The target was a PqqD family peptide modification chaperone from the TACK group.

Target sequence: MRLFRRKKQEPTISREQLYAARPVRNPYLKWERKEGGEVVISVPRDRSRKANVLAKLSNLPEYRQVQLDKIGGEVWMYCDGTRTFKDVMEILQERHRLSGRESEISLSLYMRKLMEKKFLALMVLGEKKESL

Starting minibinder sequence: MKKLKLKVIEEKKEGNKITAEFELDRDITLVELFKILDNYGLLTFDGDEDEEYFEKFFKNPSESLALIGIDDDGNLITIRVENKRLKIEIIKKN

This is the structural model for those sequences.
């Protein structure tokens, strides 16, 4: 139960909301999946487009790279807005022989870290009423 | 489509929750919703390169839609749009 309940004092959402939410990658990030299944995300170095041009002229890297390992990259690929958290959790249980508790805890912690890094967000679709 | 105009309907604070509600002069796009999240703490991107990726899932932003993210201070931010109403809810980290 570590997703949004980290230490204490952290904001939380209900388990029902979490399970139904759809993780979705930040559309402004460029990323590439490698042959081994790892994912490399190119994150701009907190600069405007003008500053990025200047960095190129001075040989400074325009972007920094963040690499997700094979399992993290697998999760990243599932976070395309078409699957709920529960869907992804169940996929991990099957593919990696995790218990329901292991998959929930691992996925929750991982997604929280990605959300803190602004790599993804949770999307909630309102079907009938206040499904937020 | 010109600059989106927002009219404040309500702002309130209830404990660690801050809520702001706005009336929009037109339908907001999904890109604009992500930009609002970006302004609350995402790394700034000016690129248009991946906007089409996200828009192919949401061609009609007038439907009820919410995005949930975490800002730089660890606060939980929910941005909801429905029928030209934009509601932003921030649940503060203690």
């Amino acid at each position: 139960m570590r997703l949004f309940r980290r230490k204490k004092q952290e904001p939380t959402i209900s388990r029902e909301q979490l399970y139904a939410a759809r993780p979705v990658r930040n559309p402004y990030l460029k990323w590439e999946r490698k042959e081994g299944g790892e994912v490399v995300i190119s994150v701009p170095r907190d600069r405007s487009r003008k500053a990025n041009v200047l960095a190129k002229l001075s040989n400074l890297p325009e972007y920094r790279q963040v690499q997700l390992d094979k399992i993290g990259g697998e999760v990243w690929m599932y976070c395309d807005g078409t699957r709920t958290f529960k869907d992804v959790m169940e996929i991990l249980q099957e593919r990696h022989r995790l218990s329901g508790r292991e998959s929930e805890i691992s996925l929750s912690l991982y997604m929280r870290k990605l959300m803190e890094k602004k790599f993804l967000a949770l999307m909630v679709l309102g079907e009938k009423k206040e499904s937020l | 489509m010109k600059k989106l105009k927002l009219k404040v309907i309500e702002e309130k604070k209830e404990g660690n929750k801050i809520t702001a509600e706005f009336e929009l002069d037109r339908d907001i796009t999904l890109v604009e919703l992500f930009k609002i999240l970006d302004n609350y703490g995402l790394l700034t991107f000016d690129g248009d390169e991946d906007e089409e990726y996200f828009e192919k899932f949401f061609k009609n932003p007038s439907e009820s839609l919410a995005l949930i993210g975490i800002d730089d201070d660890g606060n939980l931010i929910t941005i909801r749009v429905e029928n030209k109403r934009l509601k932003i809810e921030i649940i503060k980290k203690n």

All structures and binding effects were predicted computationally, and none was measured experimentally.

## Step 1

Asp46Leu/Lys93Met altered two binder loops. Asp46 had no stable contact, and Lys93 lay against target Pro11. Predictions suggested that the pair may render the binder less potent than the parent sequence, here the starting design. The variant could not be placed reliably, leaving the loss unexplained.

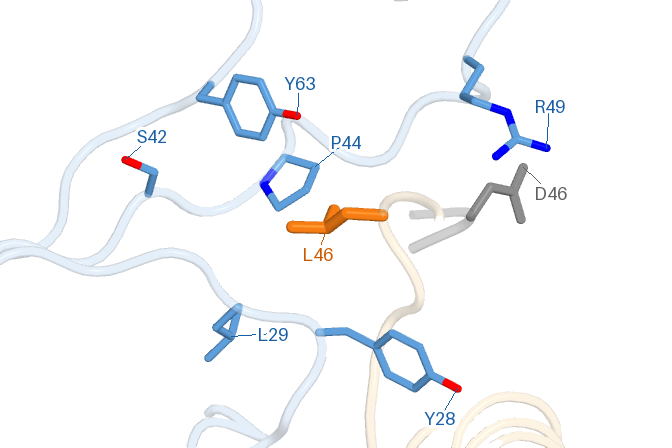
Asp46Leu is overlaid on the earlier pose near target Tyr28 and Leu29, with the old side chain gray, the new one orange and target residues blue. Here and below, any dashes link polar atoms that lie close in one sampled model; the text follows the consensus of the predictions, so the two can differ.

## Step 2

Phe45Ile/Tyr53Arg replaced a loop residue resting on target Tyr28 and a helix 2 residue grazing target Arg25 and Pro27. The variant was predicted to engage the target about as strongly as the parent sequence, which was retained. Ile45 still met Tyr28, and Arg53 brushed Pro27 and Tyr28, suggesting that neither binder ring was essential at this stage.

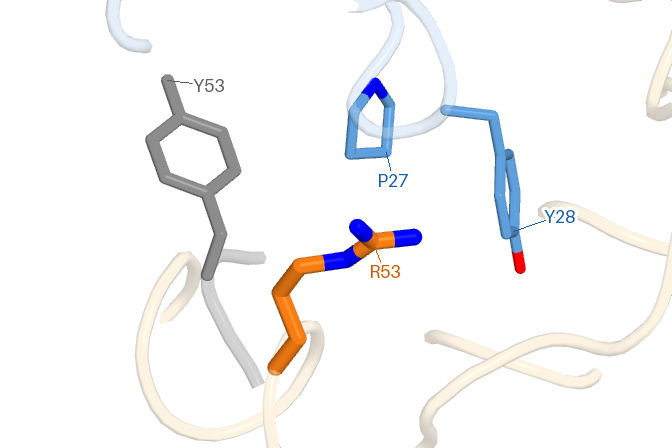
Tyr53Arg is shown near target Pro27 and Tyr28, with the old binder overlaid on the new pose.

## Step 3

Leu30Phe/Val31Leu changed helix 1, where Leu30 lacked a persistent contact and Val31 only grazed target Tyr28. With these substitutions, the binder likely ranked far above the parent sequence, and both were carried forward.

In a shifted pose, Phe30 met target Val24, while Leu31 rested on target Pro27 and hydrogen-bonded through its backbone to Tyr28. Binder Phe34 gained target Arg25, Asn26 and Ala121, although binder Phe58 lost target Met123. The larger hydrophobic side chains probably seated the helix better, but their contributions were not separated.

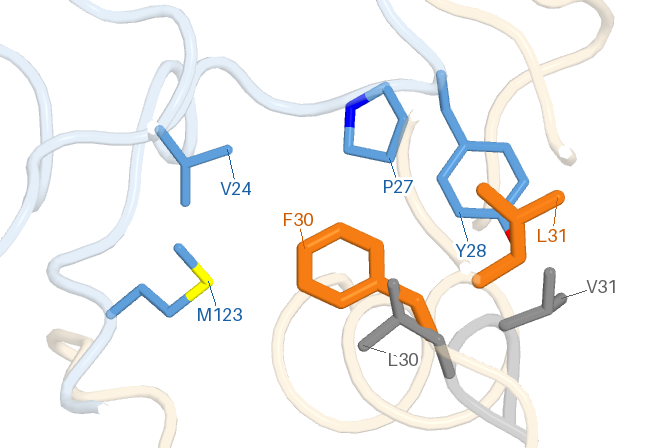
Leu30Phe/Val31Leu is shown with target Val24, Pro27, Tyr28 and Met123.

## Step 4

Leu67Trp/Leu76Glu replaced a strand 3 leucine contacting target Met123 and a strand 4 leucine contacting target Pro11 and Ile13. With both in place, the binder was predicted to greatly underperform the parent sequence. No dependable pose emerged. Tryptophan may have crowded the paired binder and target strands, or glutamate may have been a poor match for nonpolar neighbors.

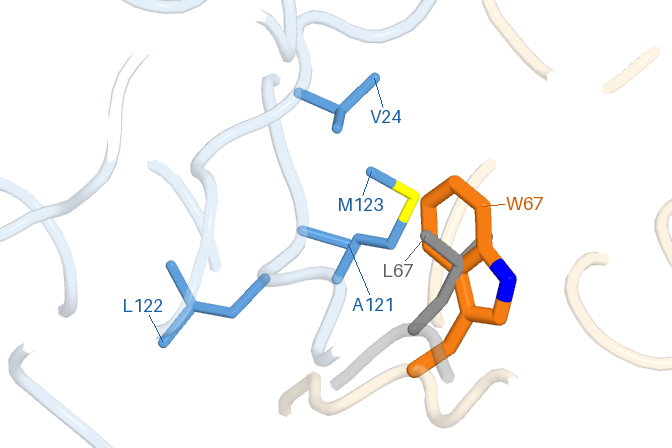
Leu67Trp is shown with target Val24, Ala121, Leu122 and Met123.

## Step 5

Phe34His/Ser64Gln changed the helix 1 ring covering target Arg25, Asn26, Pro27 and Ala121, and a loop residue sharing a backbone hydrogen bond with target Gly126. The pair was expected to render the binder far less potent than the parent sequence. Its placement was uncertain, but the smaller, more polar histidine may have packed less well.

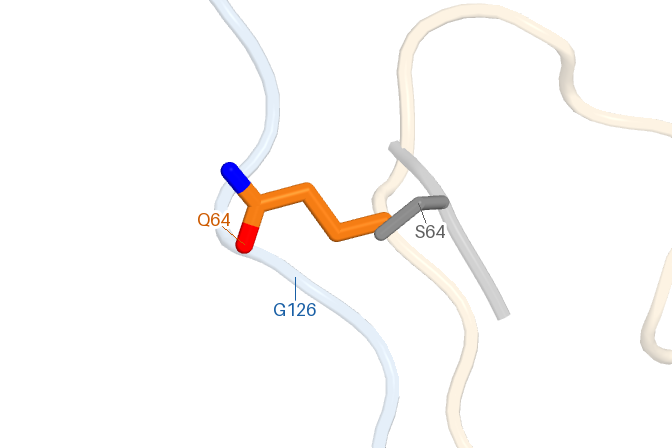
Ser64Gln is shown beside target Gly126.

## Step 6

Leu31Ser/Asp46Pro replaced the helix 1 leucine at target Pro27 and Tyr28, and a loop aspartate now grazing target Lys30. The modelled variant engaged the target much less strongly than the parent sequence did.

Ser31 kept the backbone hydrogen bond, and both new residues touched Tyr28. However, position 31 lost Pro27, and binder Phe34 lost target Arg25. Leucine's nonpolar bulk therefore probably mattered, although proline could also have strained the loop.

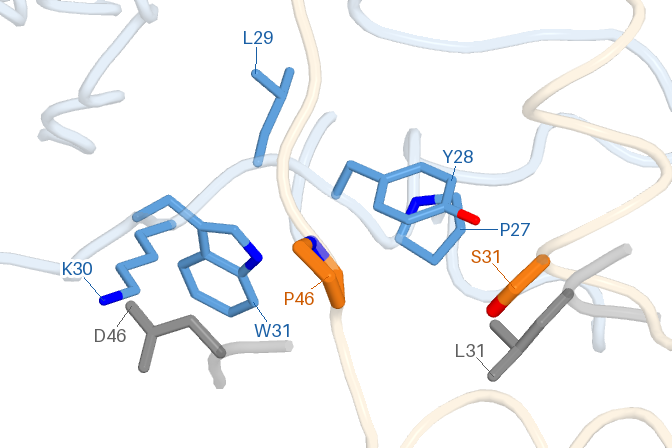
Leu31Ser/Asp46Pro is shown with target Pro27, Tyr28 and Lys30.

## Step 7

Tyr40Glu/Glu82Ala altered helix 1 and strand 4 at positions without consistent target contacts. In the predictions, the binder ranked far below the parent sequence.

Ala82 reached target Leu132, and binder Asp38 formed a salt bridge with target Arg47, but binder Phe34 and Ile68 lost target Arg25 and Val124, respectively. These and other mixed changes did not clearly explain the decline.

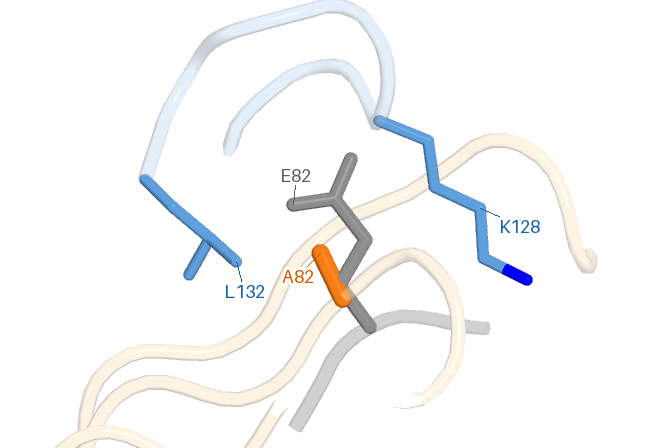
Glu82Ala is shown with target Lys128 and Leu132.

## Step 8

Phe34Val/Ile68Leu removed the ring spanning target Arg25 to Pro27 and Ala121. It also changed strand 3, where Ile68 touched target Val124 and paired with the backbone of target Leu122. The resulting binder was computed to underperform the parent sequence by a wide margin. No reliable complex was obtained. Valine was plausibly too small, although altered branching at position 68 may have contributed.

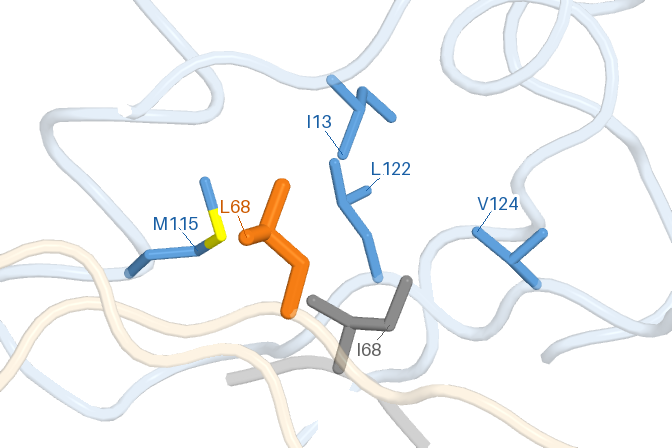
Ile68Leu is shown with target Ile13, Met115, Leu122 and Val124.

## Step 9

Glu32Ile/Phe57Met replaced a helix 1 residue skimming target Tyr28 and a helix 2 ring against target Gly81 and Met123. The pair was predicted to leave the binder about as potent as the parent sequence and was not kept. Ile32 remained peripheral, and Met57 moved to target Thr82. Binder Phe30 gained target Pro27 and Met123, possibly compensating for the lost ring.

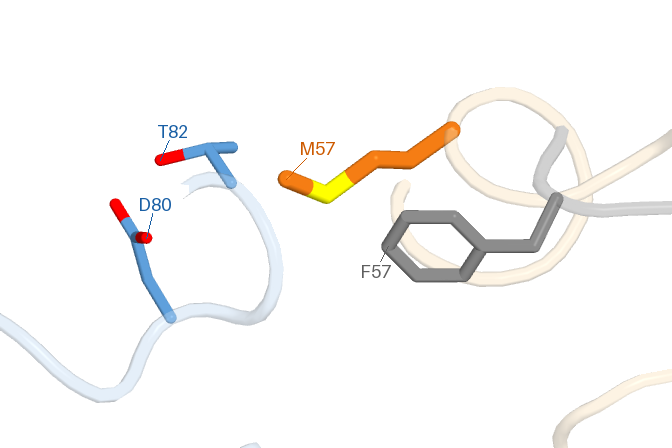
Phe57Met is shown near target Asp80 and Thr82, with the old binder overlaid on the new pose.

## Step 10

Leu31's neighbor and a helix 2 residue were replaced in the binder variant Phe30Met/Phe54His. Both rings had contacted target Val24, and Phe54 also met target Pro27. The variant was predicted to engage the target far more weakly than the parent sequence.

Met30 held no stable contact, His54 only brushed target Tyr28, and binder Tyr53 lost its hydrogen bond to the backbone of target Asp80. The nonpolar patch apparently favored phenylalanine at one or both positions.

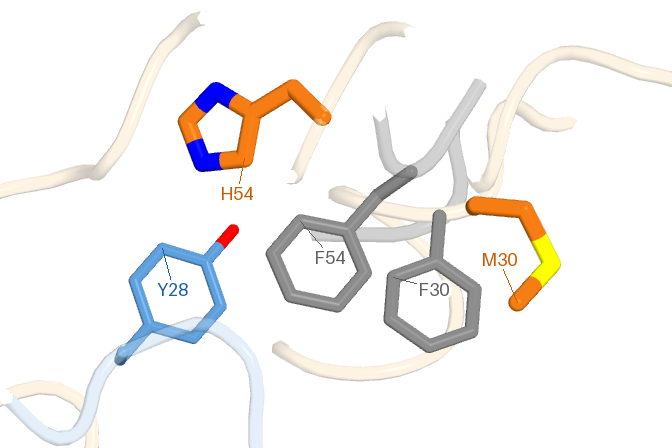
Phe30Met/Phe54His is shown near target Tyr28, with the old binder overlaid on the new pose.

## Step 11

Phe34Trp/Gly41Gln changed helix 1, where Phe34 covered target Arg25 to Pro27 and Ala121, and Gly41 grazed target Arg47. With this pair, the binder likely ranked above the parent sequence, which it replaced.

Trp34 kept those contacts, added target Val24, Tyr28 and Leu120, and hydrogen-bonded to Asn26. Gln41 remained marginal, binder Leu43 reached Arg47, and binder Phe30 lost Val24. The indole, with its broad face and hydrogen-bond donor, was the more plausible source of the gain, although it was not tested alone.

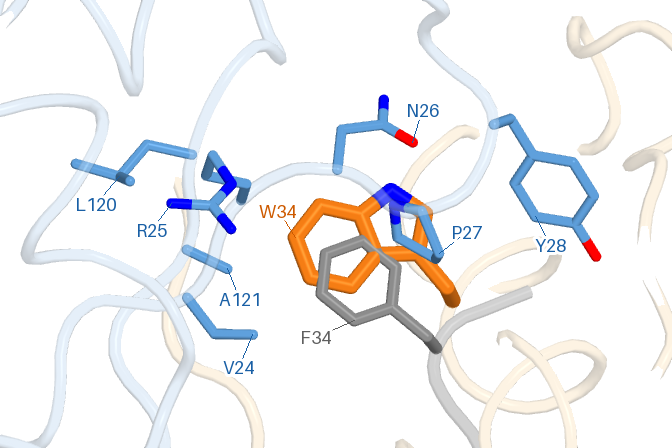
Phe34Trp is shown with target Val24 through Tyr28, Leu120 and Ala121.

## Step 12

Glu63Asp/Ser64Val altered two loop residues that met target Gly126, the first by packing and the second through a backbone hydrogen bond. With both in place, the modelled binder underperformed the parent sequence.

Asp63 took over the backbone bond and formed a salt bridge with target Lys128, while Val64 met target Met123 and Leu125. However, the pose shifted, separating binder Trp34 from target Val24 and binder Phe57 from target Gly81 and Met123. These losses may have outweighed the additions.

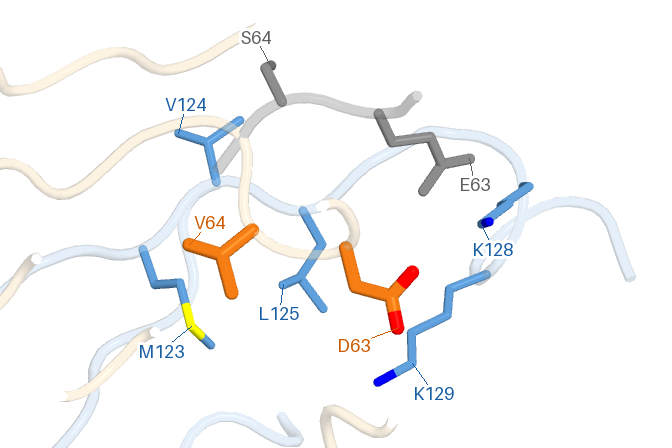
Glu63Asp/Ser64Val is shown near target Met123, Leu125 and Lys128, with the old binder overlaid on the new pose.

## Step 13

Gly47Glu/Glu49Val changed two loop residues that had no lasting target contacts. The pair was predicted to render the binder more potent than the parent sequence and was carried forward.

Val49 settled against target Pro27 and Tyr28, and binder Phe30 gained target Met123, while Glu47 found no stable partner. Valine probably extended the hydrophobic interface, although an indirect effect of Glu47 remained possible.

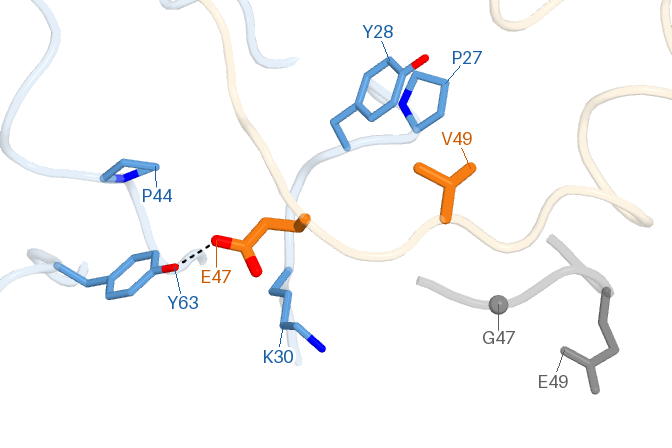
Gly47Glu/Glu49Val is shown near target Pro27, Tyr28 and Lys30, with the old binder overlaid on the new pose.

## Step 14

Tyr53Glu/Leu65Asp replaced the helix 2 tyrosine hydrogen-bonded to target Asp80 and a strand 3 leucine against target Met123 and Leu125. The computed variant engaged the target far less strongly than the parent sequence did.

In a shifted pose, Glu53 had no stable contact, and Asp65 exchanged packing for hydrogen bonds to the target backbone at Val124 and Gly126. Aspartate probably could not replace leucine's nonpolar surface, and charged glutamate could not donate tyrosine's hydrogen bond.

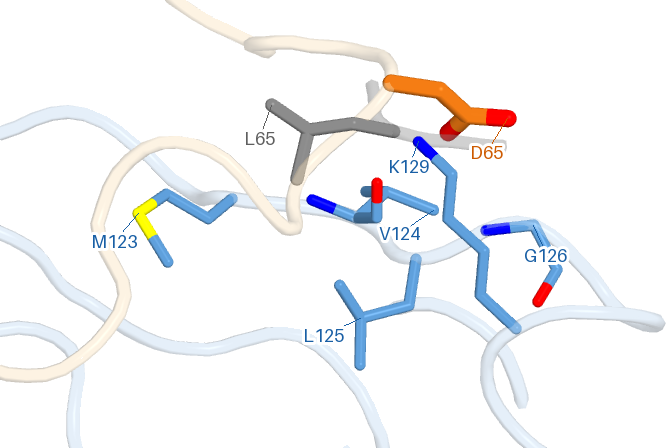
Leu65Asp is shown with target Met123 through Gly126.

## Step 15

Trp34Tyr/Asn94Phe replaced the indole spanning target Val24 to Tyr28, Leu120 and Ala121, along with the binder's unengaged terminal residue. The binder likely ranked far below the parent sequence.

Tyr34 hydrogen-bonded to the backbones of target Asn26 and Ala121 but lost Val24, Arg25, Tyr28 and Leu120, while Phe94 remained unengaged. As with histidine and valine, reduced coverage at position 34 was a plausible cause.

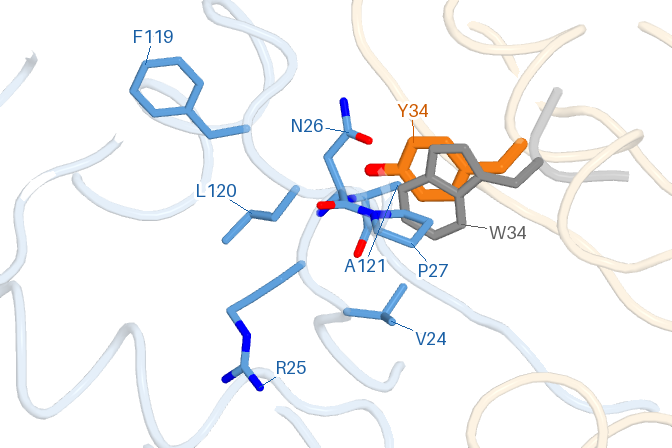
Trp34Tyr is shown with target Val24 through Pro27, Leu120 and Ala121.

## Step 16

Thr44Pro/Glu63Asp altered two loop residues, neither of which then had a persistent target contact. With both in place, the binder was expected to fall far short of the parent sequence. It could not be positioned reliably, so contacts offered no explanation. Proline may have distorted its loop.

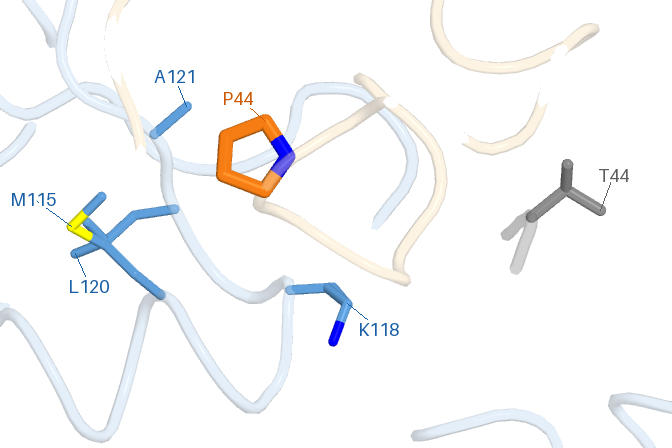
Thr44Pro is overlaid on the earlier pose near target Met115, Lys118, Leu120 and Ala121.

## Step 17

Lys35Tyr/Phe45Met replaced a helix 1 lysine lying against target Tyr28 and a loop phenylalanine that no longer held a stable contact. The pair was predicted to render the binder far less potent than the parent sequence.

Met45 reached Tyr28, but Tyr35 only grazed it. Binder Phe30 lost target Met123, and binder Ile70 lost its backbone hydrogen bond to target Lys118, suggesting a disturbance beyond the substituted sites.

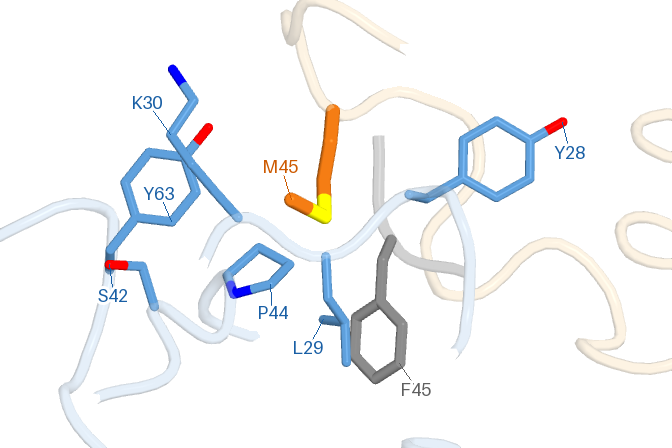
Phe45Met is shown near target Tyr28, Leu29 and Lys30, with the old binder overlaid on the new pose.

## Final design and target preferences

The best design arose in step 13 and carried Leu30Phe/Val31Leu/Phe34Trp/Gly41Gln/Gly47Glu/Glu49Val. Its interface was modelled with confidence, and its predicted binding was far better than that of the starting design.

Final sequence: MKKLKLKVIEEKKEGNKITAEFELDRDITFLELWKILDNYQLLTFDEDVDEEYFEKFFKNPSESLALIGIDDDGNLITIRVENKRLKIEIIKKN

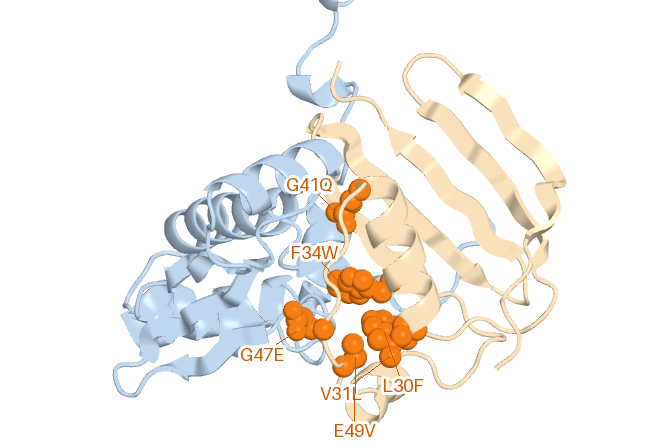
The final complex is shown with the target pale blue, the binder pale orange and side chains differing from the start as orange spheres.

Because substitutions came in pairs, preferences at single positions remained inferences. The predictions favored broad hydrophobic coverage of target Val24 to Tyr28, supplied by binder Trp34, Leu31, Val49 and Phe54. Alongside these, binder Phe30 and Phe57 met target Met123, binder Lys35 lay against target Tyr28, and binder Tyr53 hydrogen-bonded to target Asp80.

The favored design also retained its strand pairing, with the backbones of binder Ser64, Ala66 and Ile68 bonded to target Gly126, Val124 and Leu122. Nonpolar binder side chains accompanied it: Leu65 and Leu67 at target Met123, Ile70 at target Met115, and Leu76 at target Ile13. Binder Asp72 kept a salt bridge with target Lys118.

The predictions disfavored variants with smaller or more polar residues at binder positions 30, 31, 34 and 54, acidic residues at 65 or 76, tryptophan at 67, or proline at 44 or 46. Added hydrogen bonds and salt bridges did not rescue predicted binding when hydrophobic packing was lost.